Substitutions in a minibinder against an eL8/eL30/eS12/Gadd45 domain protein

The target is a eukaryotic protein containing a ribosomal protein eL8/eL30/eS12/Gadd45 domain. Its site centres on a helix with exposed hydrophobic and acidic side chains, flanked by loops and the end of the chain.

Target sequence: MFLVTAQLCILVLHEGKTLASVRSTMTGETVNPKAYPLADAQLSITILDLVQQAANYKQLKKGANEATKTLNRGISEFVVMAADTEPLEILLHLPLLAEDKNVPYVFVPSKQALGRACGVTRPVIACSVTTNEGSQLKSQIQQLKDAIEKLLI

Starting 64-residue minibinder: DIYKLYKRALRLIRKKLYKDRYVDYELFIEMVEAYRLYKKNKNKLLYIQAYRFFTKAIYILEKA

Predicted structure:
């Protein structure tokens, strides 16, 4: 028996239903379903710790506009966004661009926590960890990219 | 090639965002899930289903 997710998507398109409608019924969550993929608590801690380290090594760009620039320039290793951003729609071009550029992306639950990890006192709704060939973080970044990829599957 | 169909559909979604300021984000999530499922398992059944899905998605996006 193969995975049902793609078959369910195909069936929903043919029957006029959407996958998001099915998910809302199954989960009953208050989290915006467009904040996909959402990191669980353990992964969120790992992500925020690496973001803080990236900030210390100056491998971090803060803000949705700066993240967009890093993706267009091809220097982004991964993108982190906050699921509690209101309105969330101001971030939604980032997943589209990241998929086009083959860059991993993930949502964490709190913009306040992301802001603190970025080393600022204000909330941060999006950030991008940038490429550095000589970085001591390279192996940790790769491990996180692998974890994010598994979450998206 | 499923990869090329996927990227074409992504570009059509992005084009509609820039042109019409509209994103069918539920379709985008379905596209991501369908592509990732195909990539994970890469069998003949999933290839056929992904091909049909992306062909239909591109048709819908081009007509809208």
């Amino acid at each position: 028996m193969f995975l049902v997710t793609a078959q369910l998507c195909i069936l929903v398109l043919h029957e006029g239903k959407t996958l998001a409608s099915v998910r809302s019924t199954m989960t009953g969550e208050t989290v915006n379903p467009k904040a996909y993929p959402l990191a669980d608590a353990q992964l969120s801690i790992t992500i925020l710790d690496l973001v803080q380290q990236a900030a210390n090594y100056k491998q971090l760009k803060k803000g949705a506009n700066e993240a967009t620039k890093t993706l267009n320039r091809g220097i982004s290793e991964f993108v982190v966004m906050a699921a509690d951003t209101e309105p969330l729609e101001i971030l939604l071009h980032l997943p589209l661009l990241a998929e086009d550029k083959n860059v991993p992306y993930v949502f964490v639950p709190s913009k306040q926590a992301l802001g603190r990890a970025c080393g600022v006192t204000r909330p941060v709704i999006a950030c991008s960890v940038t490429t550095n060939e000589g970085s001591q973080l390279k192996s940790q970044i790769q491990q996180l990219k692998d974890a994010i990829e598994k979450l998206l599957i | 090639d499923i990869y090329k169909l996927y990227k074409r559909a992504l570009r059509l979604i992005r084009k509609k965002l820039y042109k019409d300021r509209y994103v069918d984000y539920e379709l985008f999530i379905e596209m991501v899930e369908a592509y990732r499922l195909y990539k994970k398992n890469k069998n003949k059944l999933l290839y056929i289903q992904a091909y049909r899905f992306f062909t239909k998605a591109i048709y819908i996006l081009e007509k809208a």

All structures here are generated by a model, and all binding effects are predicted from them rather than measured. Each variant is made from the parent sequence, the best design up to that point. Residues belong to the binder unless marked as the target's.

1. The first variant combines I13V, E33V and A34P. In helix 1, Ile13 rests on target Leu96. In helix 2, Glu33 touches target Leu19 and Tyr36 and pairs with target Arg23, while Ala34 has no steady contact. This variant is predicted to underperform the parent sequence in binding. It cannot be placed confidently on the target, perhaps because proline disrupts helix 2 and valine is a poor helix former.

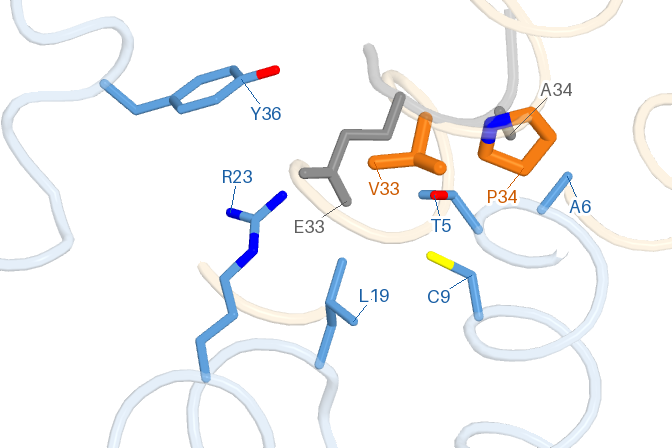
E33V and A34P laid onto the parent's pose near target Leu19, Arg23 and Tyr36, with old side chains gray, new ones orange and target residues blue. The close-ups each come from a single predicted structure, whose polar contacts are dashed; the text goes by what most predictions agree on, which may be fewer bonds.

2. L10N replaces a helix 1 leucine lying against target Glu99, and E33M replaces the partner of target Arg23. Together they lower predicted affinity. No reliable binding position emerges, and one possible cause is that short, polar asparagine cannot reproduce leucine's packing.

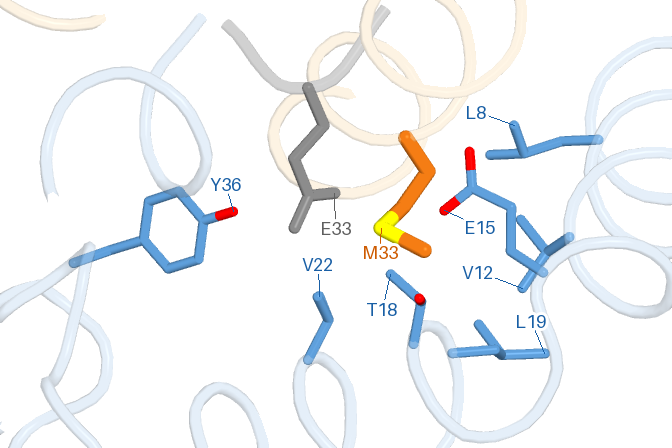
E33M with nearby target residues, including Leu19, Val22 and Tyr36.

3. L10I and I13M alter the helix 1 residues touching target Glu99 and Leu96, respectively. With both introduced, binding is expected to improve, and they are carried forward. The binder shifts: Ile10 meets target Glu99 and Asp100, Met13 stays on target Leu96, and Arg11 reaches target Asp100. Reshaping these side chains while keeping them hydrophobic may let the helices fit more closely.

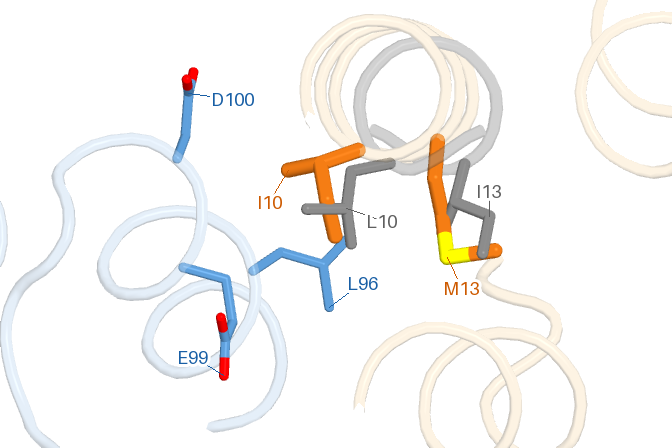
L10I and I13M beside target Leu96, Glu99 and Asp100.

4. V32Y and R36N lie in helix 2, where Val32 touches target Glu99, and Arg36 forms salt bridges with target Glu99 and Glu149 and contacts target Leu152. The modelled binder now binds far less readily. Its placement is uncertain, but tyrosine may crowd the interface, and asparagine may be too short to reach the acids.

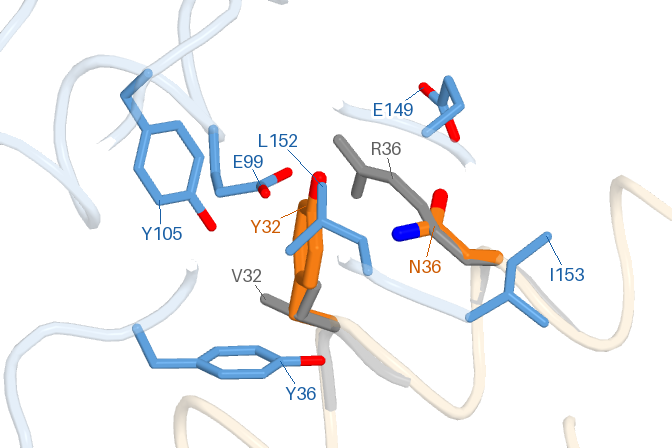
V32Y and R36N laid onto the parent's pose near target Glu99, Glu149 and Leu152.

5. E33K replaces a glutamate now hydrogen-bonded to target Tyr36, and R36H replaces the arginine bridging target Glu99 and Glu149. For predicted binding, the pair is beneficial, and both are kept. In a shifted pose, Lys33 lies against target Tyr36, while His36 hydrogen-bonds to target Glu99 and still touches target Leu152. The charge reversal at position 33 may suit this acidic site, though neither substitution is tested alone.

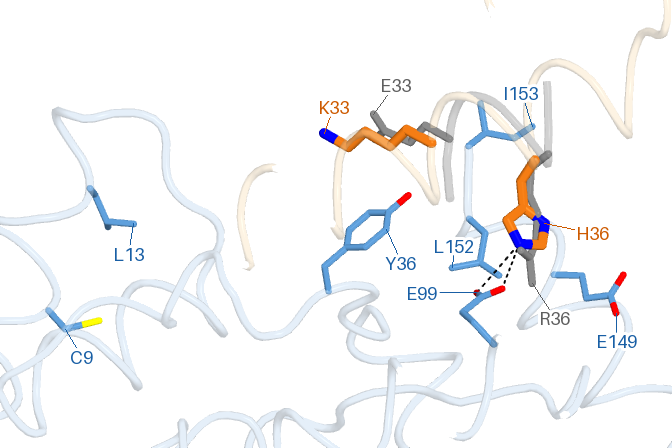
E33K and R36H with target Tyr36, Glu99, Glu149 and Leu152.

6. R11Y, R14V and L17T run along helix 1. Both arginines pair with target Asp100, Arg14 also covers target Leu96 and Leu97, and Leu17 touches target His93. The variant is computed to bind less well than the parent sequence. Tyr11 and Thr17 only graze the target, Val14 touches target Leu96 and Asp100, and His36 loses its hydrogen bond as the binder moves. Losing the salt bridges and shortening the side chains at 14 and 17 may both contribute.

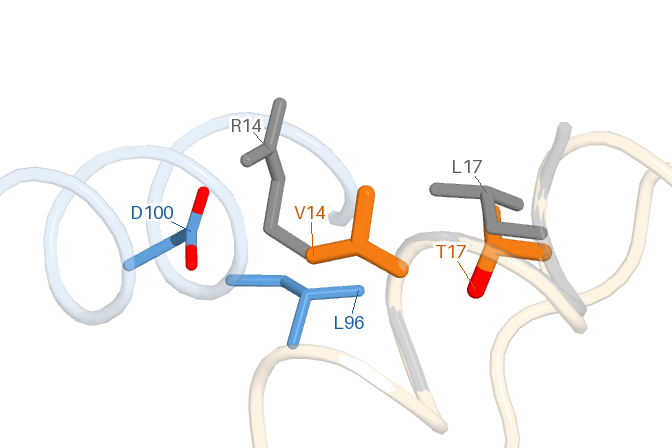
R14V and L17T near target Leu96 and Asp100, with the parent laid onto the new pose.

7. Y6R changes a helix 1 tyrosine hydrogen-bonded to target Glu99, and I29T a helix 2 residue resting on target Tyr36. If both are introduced, binding is predicted to weaken. Arg6 forms a salt bridge and a backbone hydrogen bond with target Glu99, and Thr29 keeps its contact. However, Tyr3 and Lys7 lose their hydrogen bonds to target Asn102, which may outweigh the new charge pair.

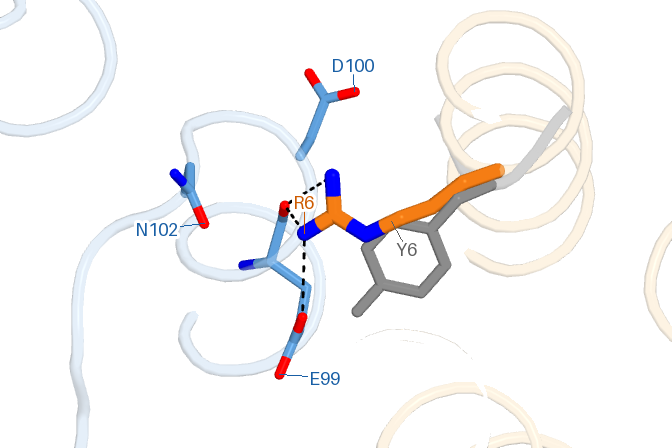
Y6R near target Glu99, Asp100 and Asn102, with the parent laid onto the new pose.

8. H36R restores arginine where histidine meets target Glu99 and Leu152, and K42R changes a loop residue without steady contact. The modelled binder binds about as before, so the parent sequence stays. Arg36 trades the hydrogen bond for a salt bridge and keeps the leucine contact, suggesting that either side chain can serve here.

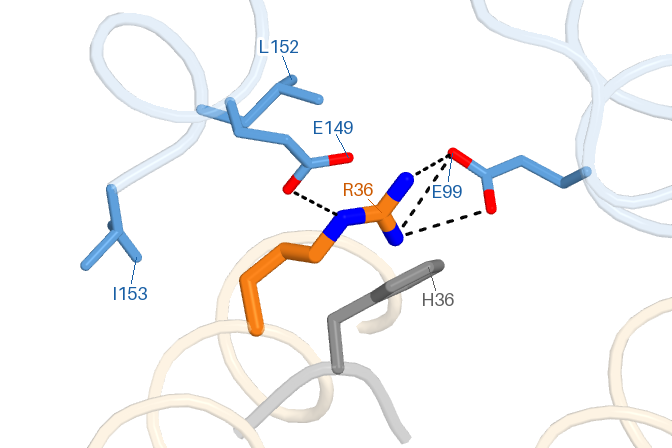
H36R with target Glu99, Glu149, Leu152 and Ile153.

9. E26D and L37R sit in helix 2, where Glu26 has no lasting contact and Leu37 only brushes target Ile153. For predicted binding, they are roughly neutral, and neither is kept. The new residues engage the target no more than the old, which probably explains the tolerance.

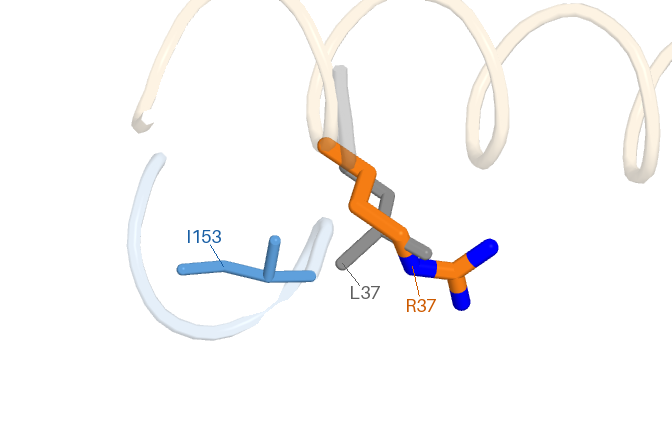
L37R beside target Ile153.

10. R14Y replaces the arginine on target Leu96, Leu97 and Asp100, and F28R a helix 2 ring on target Pro95, Leu96 and Glu99. The variant about matches the parent sequence in predicted binding and is not adopted. Tyr14 covers target His93, Leu96 and Leu97. Arg28 still touches target Pro95 and Leu96 and hydrogen-bonds to the backbone of target Lys34 and Tyr36. Val23 and Tyr25 lose packing as the pose shifts, so gains and losses may cancel.

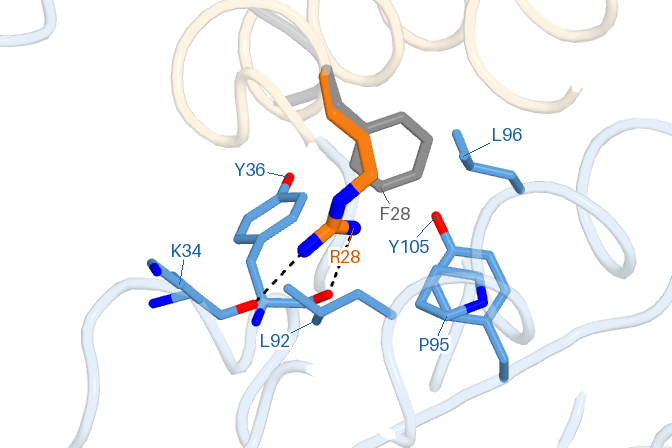
F28R near target Lys34, Tyr36, Pro95 and Leu96, with the parent laid onto the new pose.

11. Y3E, Y18M and L37F come together. In helix 1, Tyr3 hydrogen-bonds to target Asn102 and Tyr18 has no steady partner, while Leu37 in helix 2 grazes target Ile153. The substitutions raise predicted affinity and are carried forward. Glu3 keeps the hydrogen bond, Met18 and Phe37 remain peripheral, and Lys7 gains packing against target Asp100 as Arg14 loses it. These contacts do not clearly explain the gain.

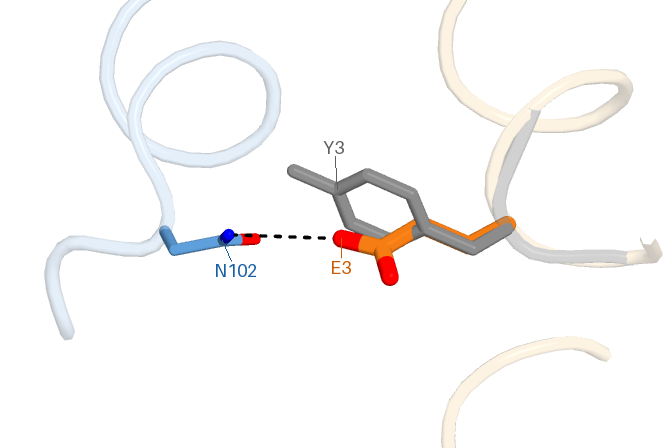
Y3E beside target Asn102, with the parent laid onto the new pose.

12. R14Y returns, now with L45E. Arg14 touches target Leu96 and Leu97 and pairs with target Asp100, while Leu45 in helix 3 has no steady contact. With these substitutions, binding is expected to improve, and both are kept. Tyr14 lies on target His93 and Leu96, and a shift brings Val32 onto target Tyr36. An aromatic ring may suit this histidine and leucine patch, although Glu45 could contribute indirectly.

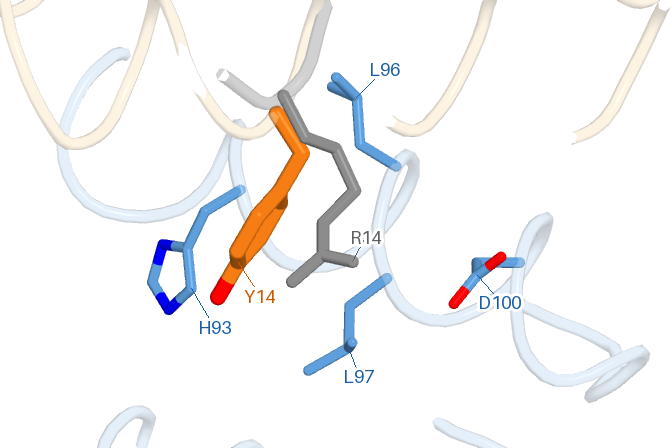
R14Y with target His93, Leu96, Leu97 and Asp100.

13. K7Y replaces a helix 1 lysine that lies against target Asp100 and hydrogen-bonds to its backbone and to target Asn102. L27Y changes a helix 2 residue with no consistent contact. The modelled binder now binds far less readily. Tyr7 keeps only the bond to target Asn102, Tyr27 finds no partner, and Tyr14 leaves target His93. Lysine's flexible, positive tip probably suits the acidic end of the target helix better, though Tyr27 may share the blame.

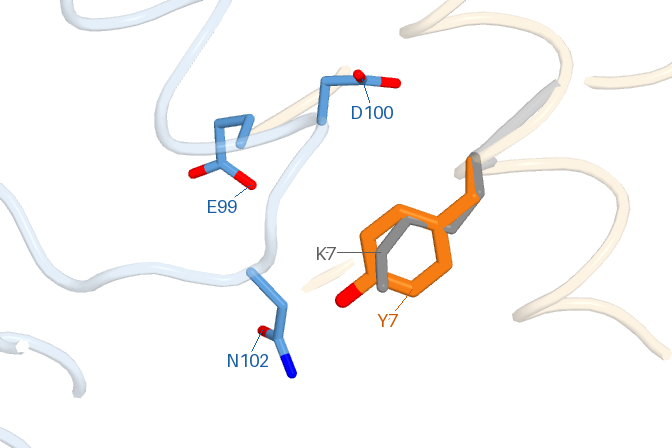
K7Y near target Glu99, Asp100 and Asn102, with the parent laid onto the new pose.

14. K4R, L17I and A64Q change two helix 1 residues and the last residue of the chain. Only Leu17 has a steady contact, with target His93. For predicted binding, the set is beneficial, and it is carried forward. The binder shifts, Ile17 spans target Leu92, His93 and Leu96, and Tyr14 adds target Leu97. Arg4 and Gln64 make no steady contact, so broader hydrophobic packing is a plausible but unisolated cause.

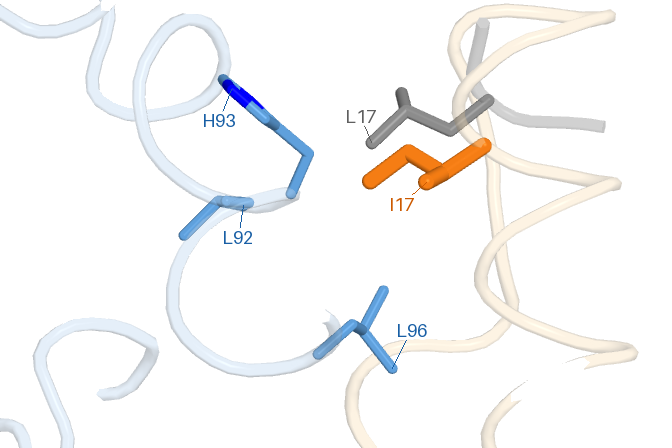
L17I with target Leu92, His93 and Leu96.

15. F28L, E30M and F53I replace the ring on target Pro95, Leu96 and Glu99, plus residues in helices 2 and 3 that lack steady contacts. They lower predicted affinity sharply. No dependable pose is found. Leucine may lack the reach of phenylalanine or arginine at position 28, and Ile53 may disturb the binder's own fold.

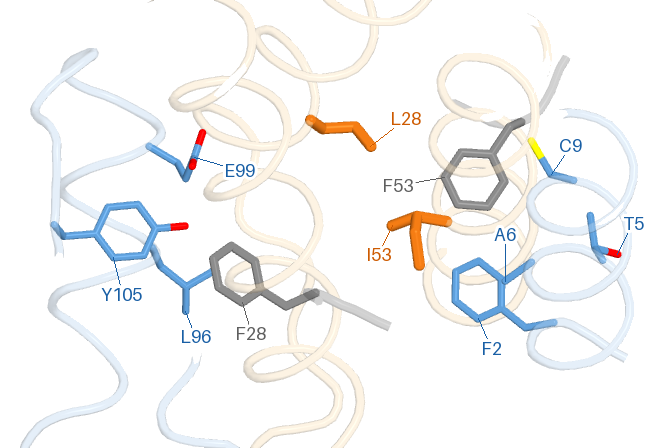
F28L and F53I laid onto the parent's pose, with target Phe2, Leu96, Glu99 and Tyr105.

16. A34Y in helix 2 and K56D in helix 3 both replace residues with no steady target partner. If they are introduced, binding is predicted to weaken greatly. Tyr34 reaches target Thr5, but the binder shifts, and Lys7, Tyr14 and Ile17 lose packing against target Asp100, Leu97 and Leu92, respectively. The bulky ring may lever helix 1 out of position, though an effect of Asp56 is also possible.

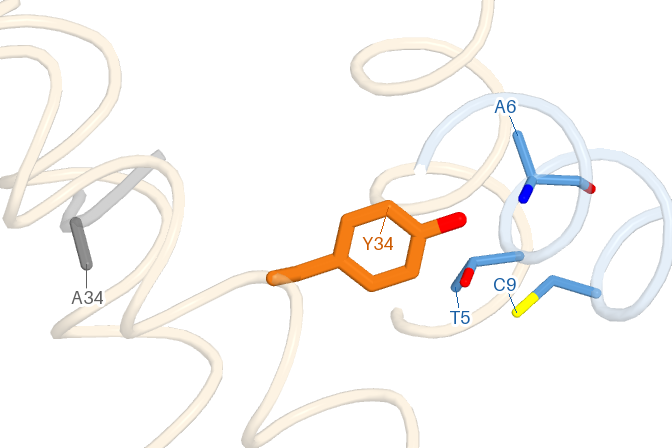
A34Y near target Thr5, Ala6 and Cys9, with the parent laid onto the new pose.

The best design is variant 14, which has a confidently modelled interface and is predicted to bind far better than the start. It carries Y3E, K4R, L10I, I13M, R14Y, L17I, Y18M, E33K, R36H, L37F, L45E and A64Q.

Final sequence: DIERLYKRAIRLMYKKIMKDRYVDYELFIEMVKAYHFYKKNKNKELYIQAYRFFTKAIYILEKQ

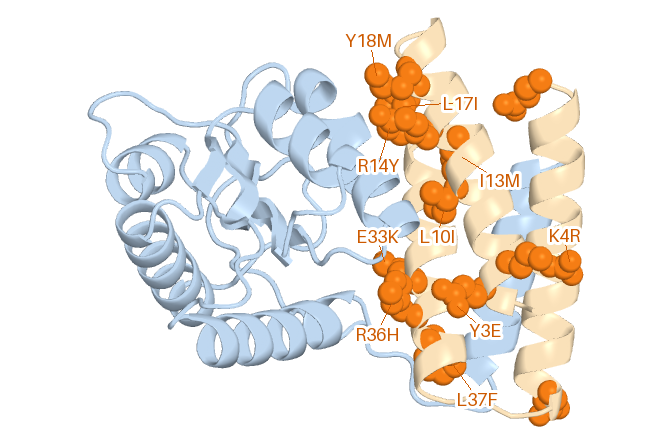
The final complex, with the target pale blue, the binder pale orange and side chains that differ from the start as orange spheres.

The predictions favor hydrophobic and aromatic cover around target Leu96 and His93, supplied by Ile10, Met13, Tyr14 and Ile17, with a large side chain such as Phe28 alongside. Around target Glu99, Asp100 and Asn102, they favor hydrogen-bond donors and positive charges: Tyr6, Lys7, Arg11, and histidine or arginine at 36. Ile29 and Lys33 cover target Tyr36, and compact Val32 fits against target Glu99 and Leu152.

Because the substitutions come in groups, what to avoid is less certain. The predictions disfavor variants with short polar residues at 10, 17, 29 or 36, tyrosine at 7, 32 or 34, leucine at 28, or proline within helix 2.